Substitutions in a minibinder against a Lactobacillaceae DUF1934 protein

The target was a DUF1934 domain-containing protein from Lactobacillaceae.

Target sequence: MSTGTDILITLQTFTKQDGEISKYDRKFEGQLFQMGNSIYLRYTEDDDKQEKAVVTFKINNNGGIQLTRKSKEMRMQLFFENNKRVSATYRTPYGEIPIETVTPLLSVNISDFPLVGTVNIDYFLYSGGNLLGEYKIRLQFSV

Starting binder sequence: MLSKEERELFFKFLRVLAQYPHRPDKEIREELAKIEEELRKLRKAAGKDDFDMRKIFKEFFRRLLEQ

Co-folded model of the target and the binder:
Amino acid sequence: MSTGTDILITLQTFTKQDGEISKYDRKFEGQLFQMGNSIYLRYTEDDDKQEKAVVTFKINNNGGIQLTRKSKEMRMQLFFENNKRVSATYRTPYGEIPIETVTPLLSVNISDFPLVGTVNIDYFLYSGGNLLGEYKIRLQFSV
Amino acid sequence: MLSKEERELFFKFLRVLAQYPHRPDKEIREELAKIEEELRKLRKAAGKDDFDMRKIFKEFFRRLLEQ
């Protein structure tokens, strides 16, 4: 049984696809917990009152990050490793999609007392060698 | 065999999926459904027998891995 610390998460994201730029700013109540040598940031998105998506940032002790977003019909799993091309998985009703990440910026800072931190990820997403877009994640959390 | 127009629709599909970490799940699902409908209409107008869209999408993704 895991025991989490309640946190407030601010999530700022940037997308650039085919010349189109979008920015998003969202806030969530979530939890931070540690299992083994990894730190997990978890929150629930309630975009549809009837459906929920659970989002988890797993921060490994080697500096890699796994981002999972799981809903009823969709499961996305992205892996971020500094300056490495890493396979990812999008599960859809049509099957699993061949996706890869390349991550030029991967930065995590977490302090105790007070418990606060940031997770910064800049990445590109590819499928079959084709660039799908450029993305930035700026996550901040506090108690 | 996928036409140029069909390939463009599948890449549009992939770009919508790429936005998933950043957009509400419902918006993504609705856009994907619109692209599926566009693809179905395009294939019907081309006289192709497409009774199972999952098989067509699966074949397209398989070919992406082989390129």

All structures and effects on binding were computed with a model, and none was measured.

The predicted effect of Arg15Leu on binding, judged against the starting design, was an improvement. Both residues at this site in the binder's first helix lay against target Gln17 and hydrogen-bonded to it through the backbone. Leucine also reached target Leu132, a nonpolar pairing that may explain the gain. This mutant became the incumbent, the design on which further substitutions were made.

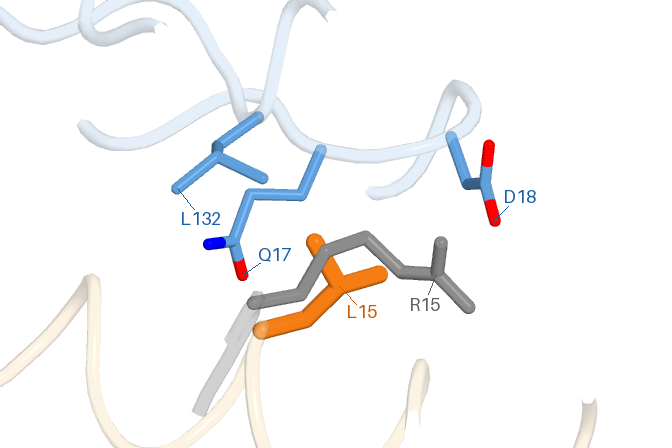
Arg15Leu beside target Gln17, Asp18 and Leu132, with the old side chain gray, the new one orange and target residues blue. Dashes in these pictures mark polar contacts in a single prediction; the text follows the consensus of the predictions, so the two can differ.

With Arg54Lys and Gln67Met applied together, binding was expected to persist about unchanged. In the third helix, lysine rested on target Tyr94 as arginine had, and kept the positive charge. Neither residue at the binder's C-terminus held a steady contact with the target. The incumbent stayed.

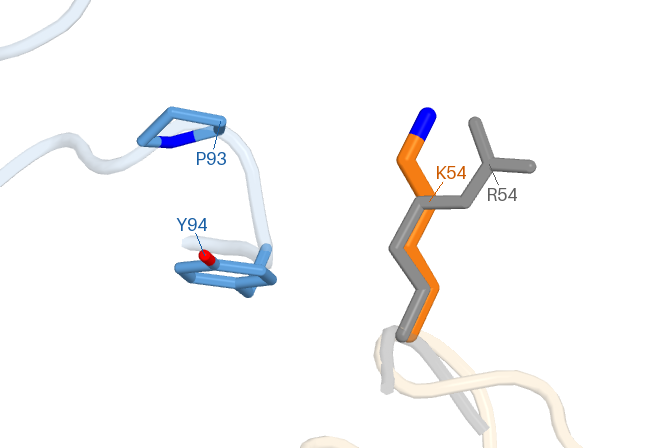
Arg54Lys beside target Pro93 and Tyr94.

Arg23Met with Phe57Ile appeared to have no real effect on modelled binding, and neither was kept. In the loop after the first helix, methionine still packed against target Tyr24, losing arginine's hydrogen bond to it but adding a backbone bond to target Arg69. In the third helix, the smaller isoleucine retained target Tyr94 and Ile97 while giving up Gly95 and Glu96.

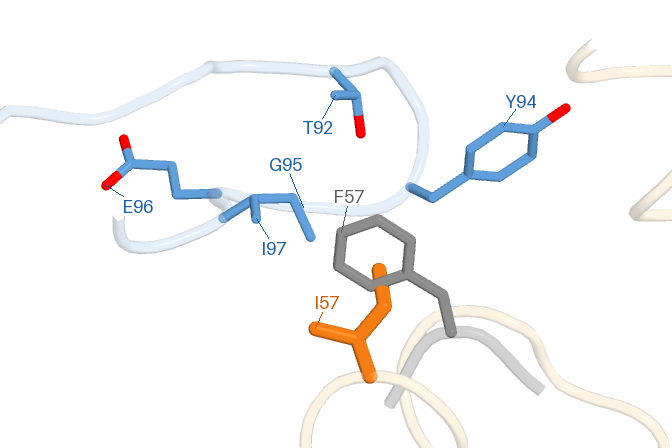
Phe57Ile beside target Tyr94, Gly95, Glu96 and Ile97.

When Pro21Met was introduced, the computed verdict for binding was impairment. The loop proline had touched only target Met76, while methionine added Tyr90, Leu125 and a backbone hydrogen bond to Arg69. However, binder Leu14 came away from target Ile97 and Leu132, so fitting the longer side chain in this setting may have cost packing along the first helix. The incumbent kept its proline.

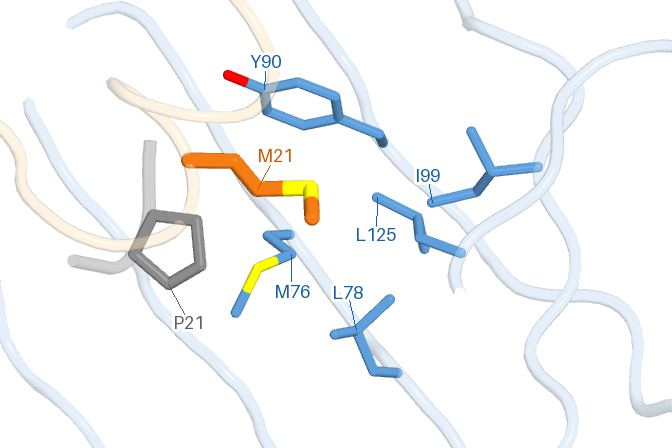
Pro21Met near target Met76, Tyr90 and Leu125, with the old binder laid onto the new pose.

The prediction for His22Phe was probably no real difference in affinity. The loop histidine had hydrogen-bonded to target Tyr123 and, through its backbone, Thr13, packing against both and against Thr15, Tyr135 and Ile137. Phenylalanine lost the bonds and sat among target Leu11, Thr13, Leu67 and Ile137, where nonpolar contact plausibly made up the difference. It was not carried forward.

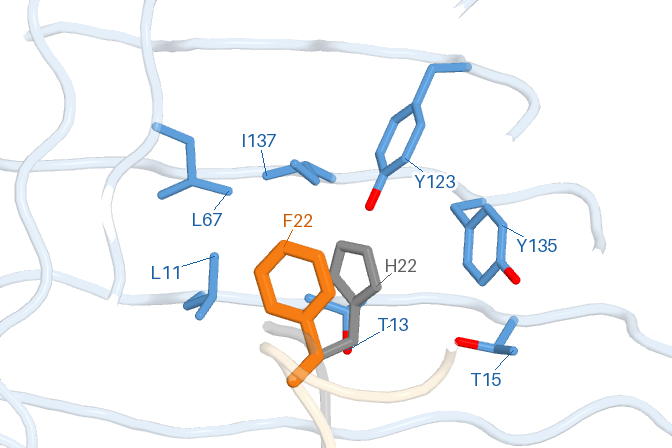
His22Phe among target Leu11, Thr13, Leu67, Tyr123 and Ile137.

The modelled effect of Leu14Ser on binding, judged against the incumbent, was a reduction. Leucine in the first helix had bridged target Ile97 and Leu132, whereas serine made no lasting contact, and binder Phe11 also left Leu132. Serine was probably too short and polar to cover this hydrophobic patch, and leucine stayed.

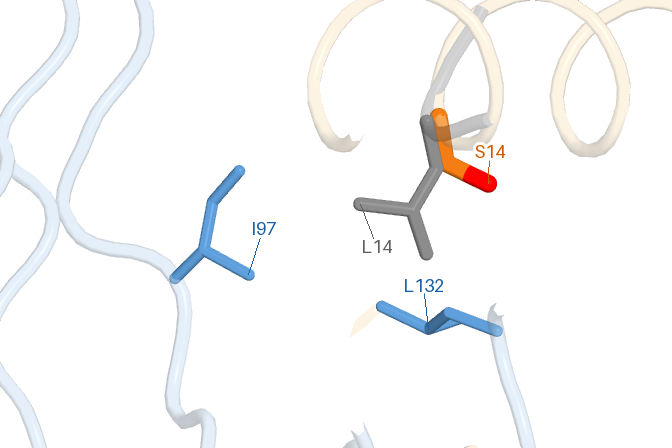
Leu14Ser beside target Ile97 and Leu132.

With Pro21Ile and His22Phe applied together, binding was predicted to weaken greatly. Isoleucine kept target Met76 and added Tyr90, but phenylalanine lost histidine's hydrogen bonds and moved onto target Leu67 and Met76, retaining only Tyr123. Binder Tyr20 also lost its backbone bond to target Arg69. Since His22Phe alone had been neutral, the damage probably came from isoleucine or from the combination. Neither was kept.

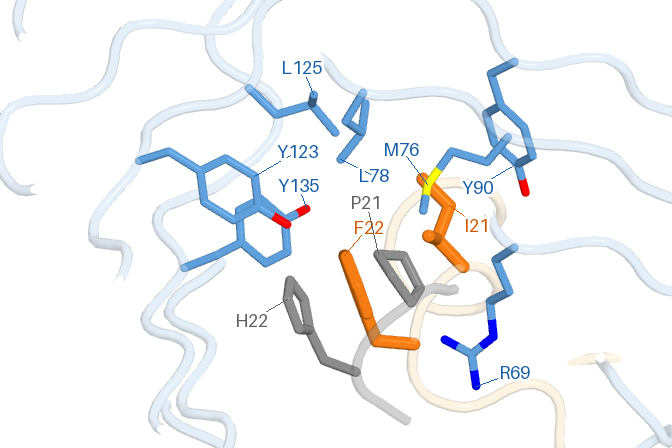
Pro21Ile and His22Phe among target Arg69, Met76, Tyr90 and Tyr123.

Pro21Val with His22Phe appeared to impair modelled binding severely, and the incumbent stood. The mutant could not be placed reliably on the target, so its contacts offered no explanation. Valine and isoleucine both branch next to the backbone, a shape this loop may tolerate poorly, at least beside Phe22.

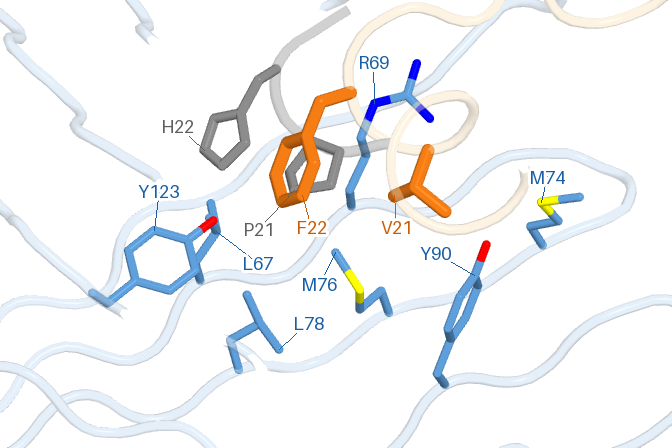
Pro21Val and His22Phe with target Leu67, Arg69, Met76, Tyr90 and Tyr123.

When Met53Ser was introduced, the predicted result was weaker binding. Methionine in the third helix had leaned on target Tyr94, and serine had no stable partner. Binder Glu36 gained packing and a hydrogen bond with that tyrosine, which apparently did not replace the nonpolar cover of its ring. Methionine was retained.

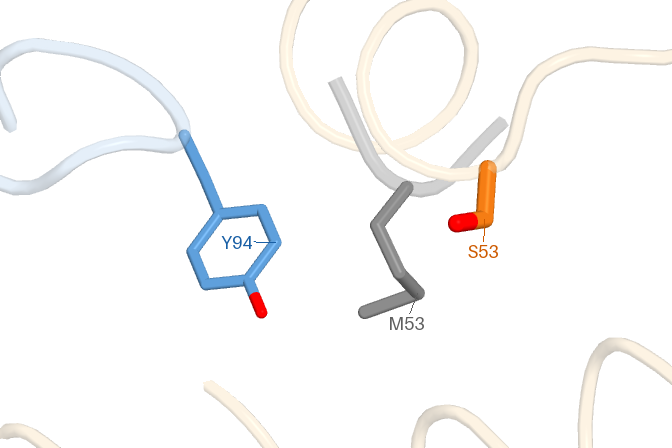
Met53Ser beside target Tyr94.

The prediction for Pro24Ser was a probable gain in affinity. The loop proline had rested against target Tyr24 and Arg26, whereas serine touched and hydrogen-bonded to target Asp47. Nearby, binder Asp25 gained a hydrogen bond to target Ser71, and binder Glu27 a salt bridge to target Arg26. A freer backbone may have helped the loop meet this polar surface. The mutant, carrying Leu15 and Ser24, became the incumbent.

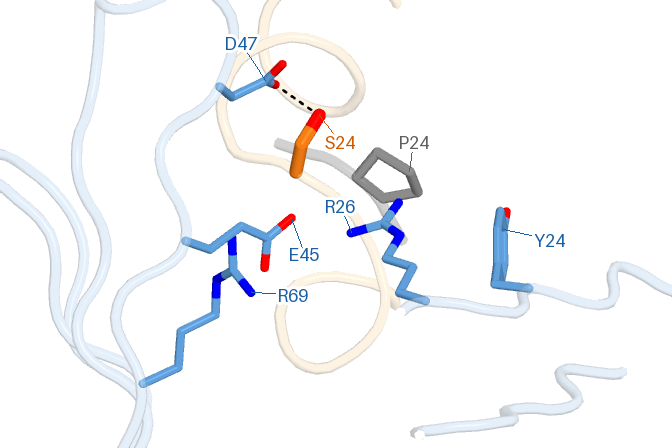
Pro24Ser near target Tyr24, Arg26 and Asp47.

The computed effect of Leu15Gln with Arg23Ile was a reduction in binding, and neither was kept. Glutamine hydrogen-bonded to target Asp18 but lost leucine's packing on Gln17 and Leu132. Isoleucine stayed against target Tyr24 without arginine's hydrogen bond, and binder Glu27 lost its salt bridge to target Arg26. The result fitted a preference for leucine at binder position 15, though either substitution could have been responsible.

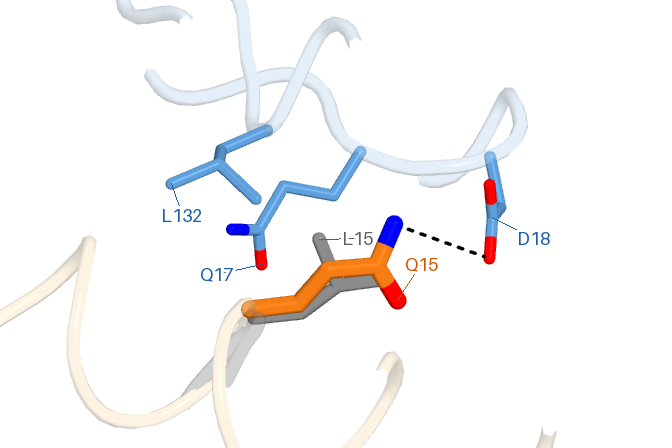
Leu15Gln beside target Gln17, Asp18 and Leu132.

With His22Leu applied, the hold on the target was expected to weaken. Leucine kept target Thr13, Thr15, Tyr135 and Ile137 and added backbone bonds to Thr13 and Arg26, but lost both the packing and the hydrogen bond with Tyr123. Phenylalanine had earlier lost those without penalty, so the site may prefer a flat aromatic ring. Histidine stayed.

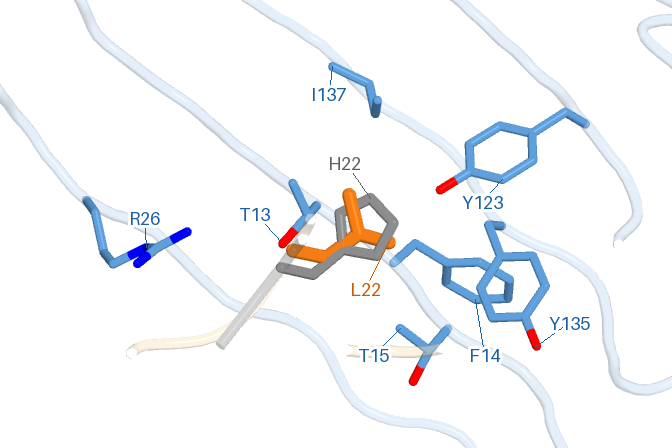
His22Leu among target Thr13, Thr15, Arg26, Tyr123, Tyr135 and Ile137.

Tyr20Asp appeared to impair binding in the model and was set aside. At the end of the first helix, tyrosine had lain against target Arg69, Met74, Met76 and Tyr90, with a hydrogen bond to Ser71 and a backbone bond to Arg69. Aspartate held none of these, and the binder shifted on the target. A short, charged side chain was presumably a poor match for this largely nonpolar site.

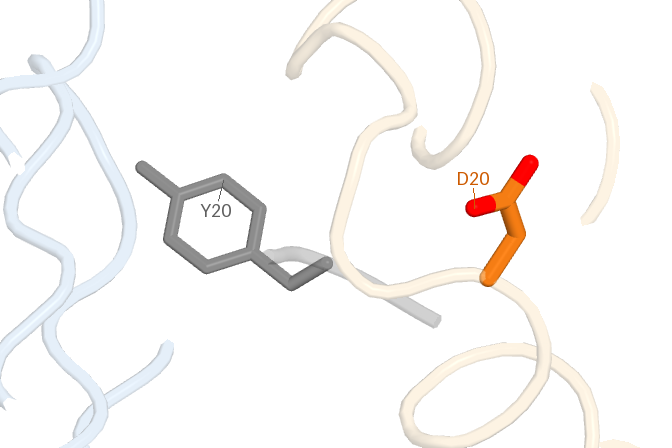
Tyr20Asp with the old binder laid onto the new pose and no target residue near enough to draw.

When Leu17Ala and Ser24Lys were introduced, the computed verdict for binding was essentially no change. In the first helix, alanine kept the packing and backbone bond with target Tyr90 but lost Ile97. Lysine gave up target Asp47 and only grazed Arg26 and Arg69, suggesting that serine's hydrogen bond was dispensable. A new salt bridge from binder Arg29 to target Glu73 may have offset the losses. The incumbent remained.

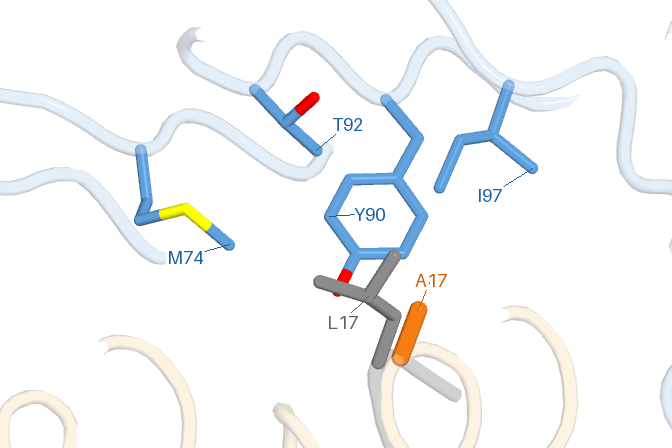
Leu17Ala near target Met74, Tyr90, Thr92 and Ile97.

For Pro21Met with Phe61Met, the prediction was a likely gain in affinity. Where proline had met only target Met76, Met21 also reached Leu67, Thr68, Arg69 and Leu78. In the third helix, Met61 merely brushed target Ile97 and Pro98, on which phenylalanine had packed. Binder Ala18 gained a backbone bond to target Tyr135.

Pro21Met alone had fared worse, with its side chain directed toward target Tyr90 and Leu125. Ser24, Met61 or both may have allowed the different fit here, so neither new substitution could take sole credit. Both were carried into the new incumbent.

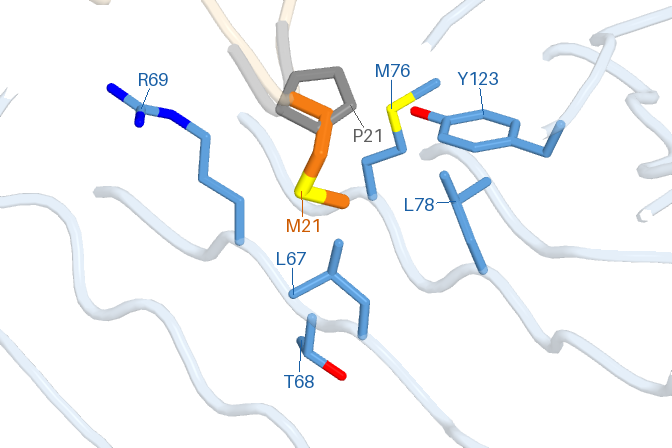
Pro21Met among target Leu67, Thr68, Arg69, Met76 and Leu78.

The predicted effect of Leu14Phe on binding, judged against this incumbent, was a reduction. Phenylalanine kept target Ile97 and Leu132 and added Ser127, but binder Leu17 lost its packing on target Tyr90, and binder Ala18 its bond to target Tyr135. The ring may have nudged the helix outward. With serine also unfavorable, a medium-sized hydrophobic residue seemed to fit best, and leucine stayed.

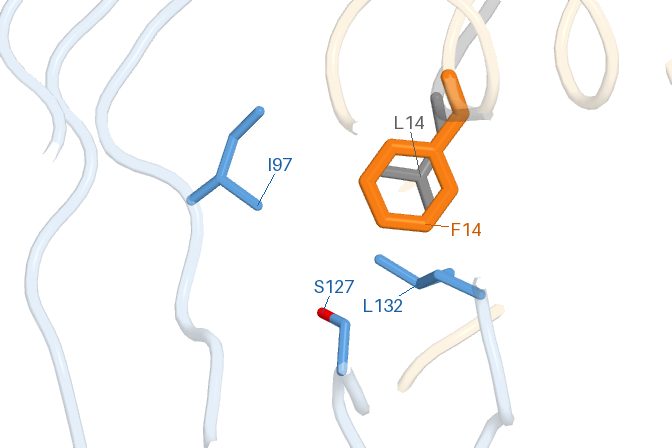
Leu14Phe beside target Ile97, Ser127 and Leu132.

With Gln19His and Tyr20Phe applied at the end of the first helix, binding was expected to weaken sharply. Histidine preserved glutamine's contact and hydrogen bond with target Gln17 and added Thr15. Phenylalanine lost the bonds to target Ser71, and its packing moved from Arg69 and Met74 toward Leu78 and Leu125. The tyrosine hydroxyl may have held the ring in place, although neither substitution was tested alone. Both were dropped.

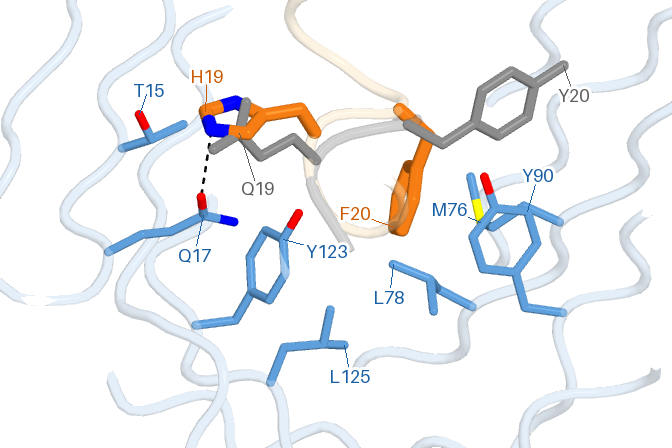
Gln19His and Tyr20Phe among target Thr15, Gln17, Met76, Leu78, Tyr90 and Leu125.

Arg54Gln appeared to leave modelled binding much as it was, and was not adopted. Glutamine still lay on target Tyr94 but lost arginine's hydrogen bond to the backbone of Pro93. Neither that bond nor the positive charge seemed to matter much.

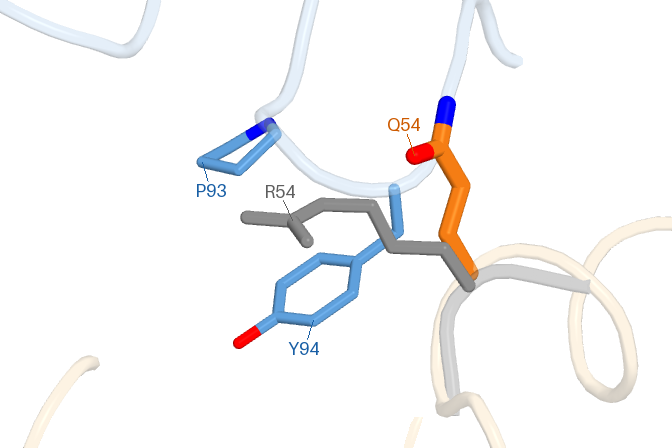
Arg54Gln beside target Pro93 and Tyr94.

When Leu17Phe and Met21Trp were introduced, the computed verdict for binding was a large impairment. Phenylalanine lost the backbone bond and packing with target Tyr90 and spread onto Met74, Met76 and Thr92. Tryptophan left target Met76 and Leu78 and reached the target's Phe57 and Ile137. Binder Ala18 and Gln19 both lost hydrogen bonds, suggesting that the two bulky rings together displaced the residues between them. The incumbent was retained.

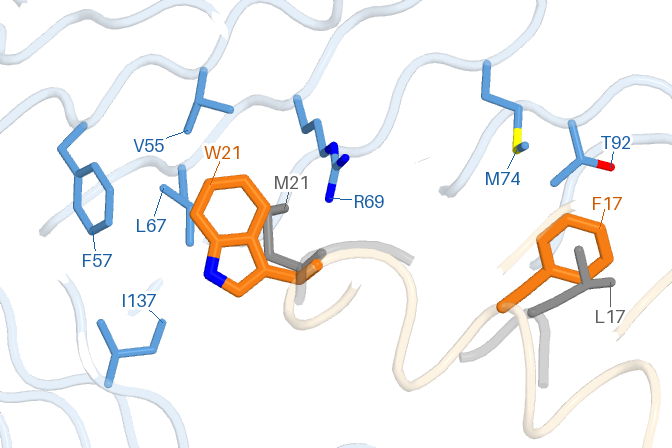
Leu17Phe and Met21Trp among target Phe57, Leu67, Arg69, Met74, Thr92 and Ile137.

The best design overall carried Arg15Leu, Pro21Met, Pro24Ser and Phe61Met. It ranked far above the start in predicted binding, and its interface was modelled with confidence.

Final binder sequence: MLSKEERELFFKFLLVLAQYMHRSDKEIREELAKIEEELRKLRKAAGKDDFDMRKIFKEFMRRLLEQ

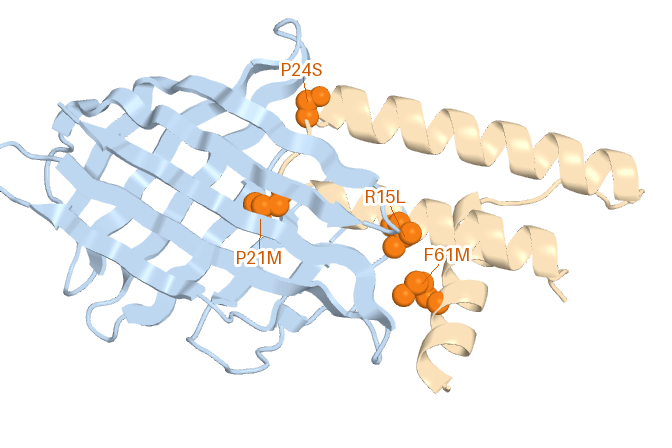
The whole final complex, with the target pale blue, the binder pale orange and the side chains that differ from the start as orange spheres.

The predictions favored an interface carried by the binder's first helix and the following loop. They preferred leucines at binder positions 14 and 15, covering target Ile97 and Leu132, and tyrosine at 20, combining packing on target Met74, Met76 and Tyr90 with hydrogen bonds to Ser71. Position 22 did best with a ring, either histidine or phenylalanine, and position 24 did better with serine than proline. Methionine at 21 suited the patch around target Leu67, Met76 and Leu78, but was favored only in the design that also had Ser24 and Met61. In the third helix, the predictions favored keeping Met53 against target Tyr94, while position 54 was tolerant.

They disfavored serine at binder positions 14 and 53, phenylalanine at 14, aspartate at 20, leucine at 22, and Gln15 paired with Ile23. The largest predicted losses came from double substitutions where the first helix meets the loop: isoleucine or valine at 21 with Phe22, His19 with Phe20, and Phe17 with Trp21.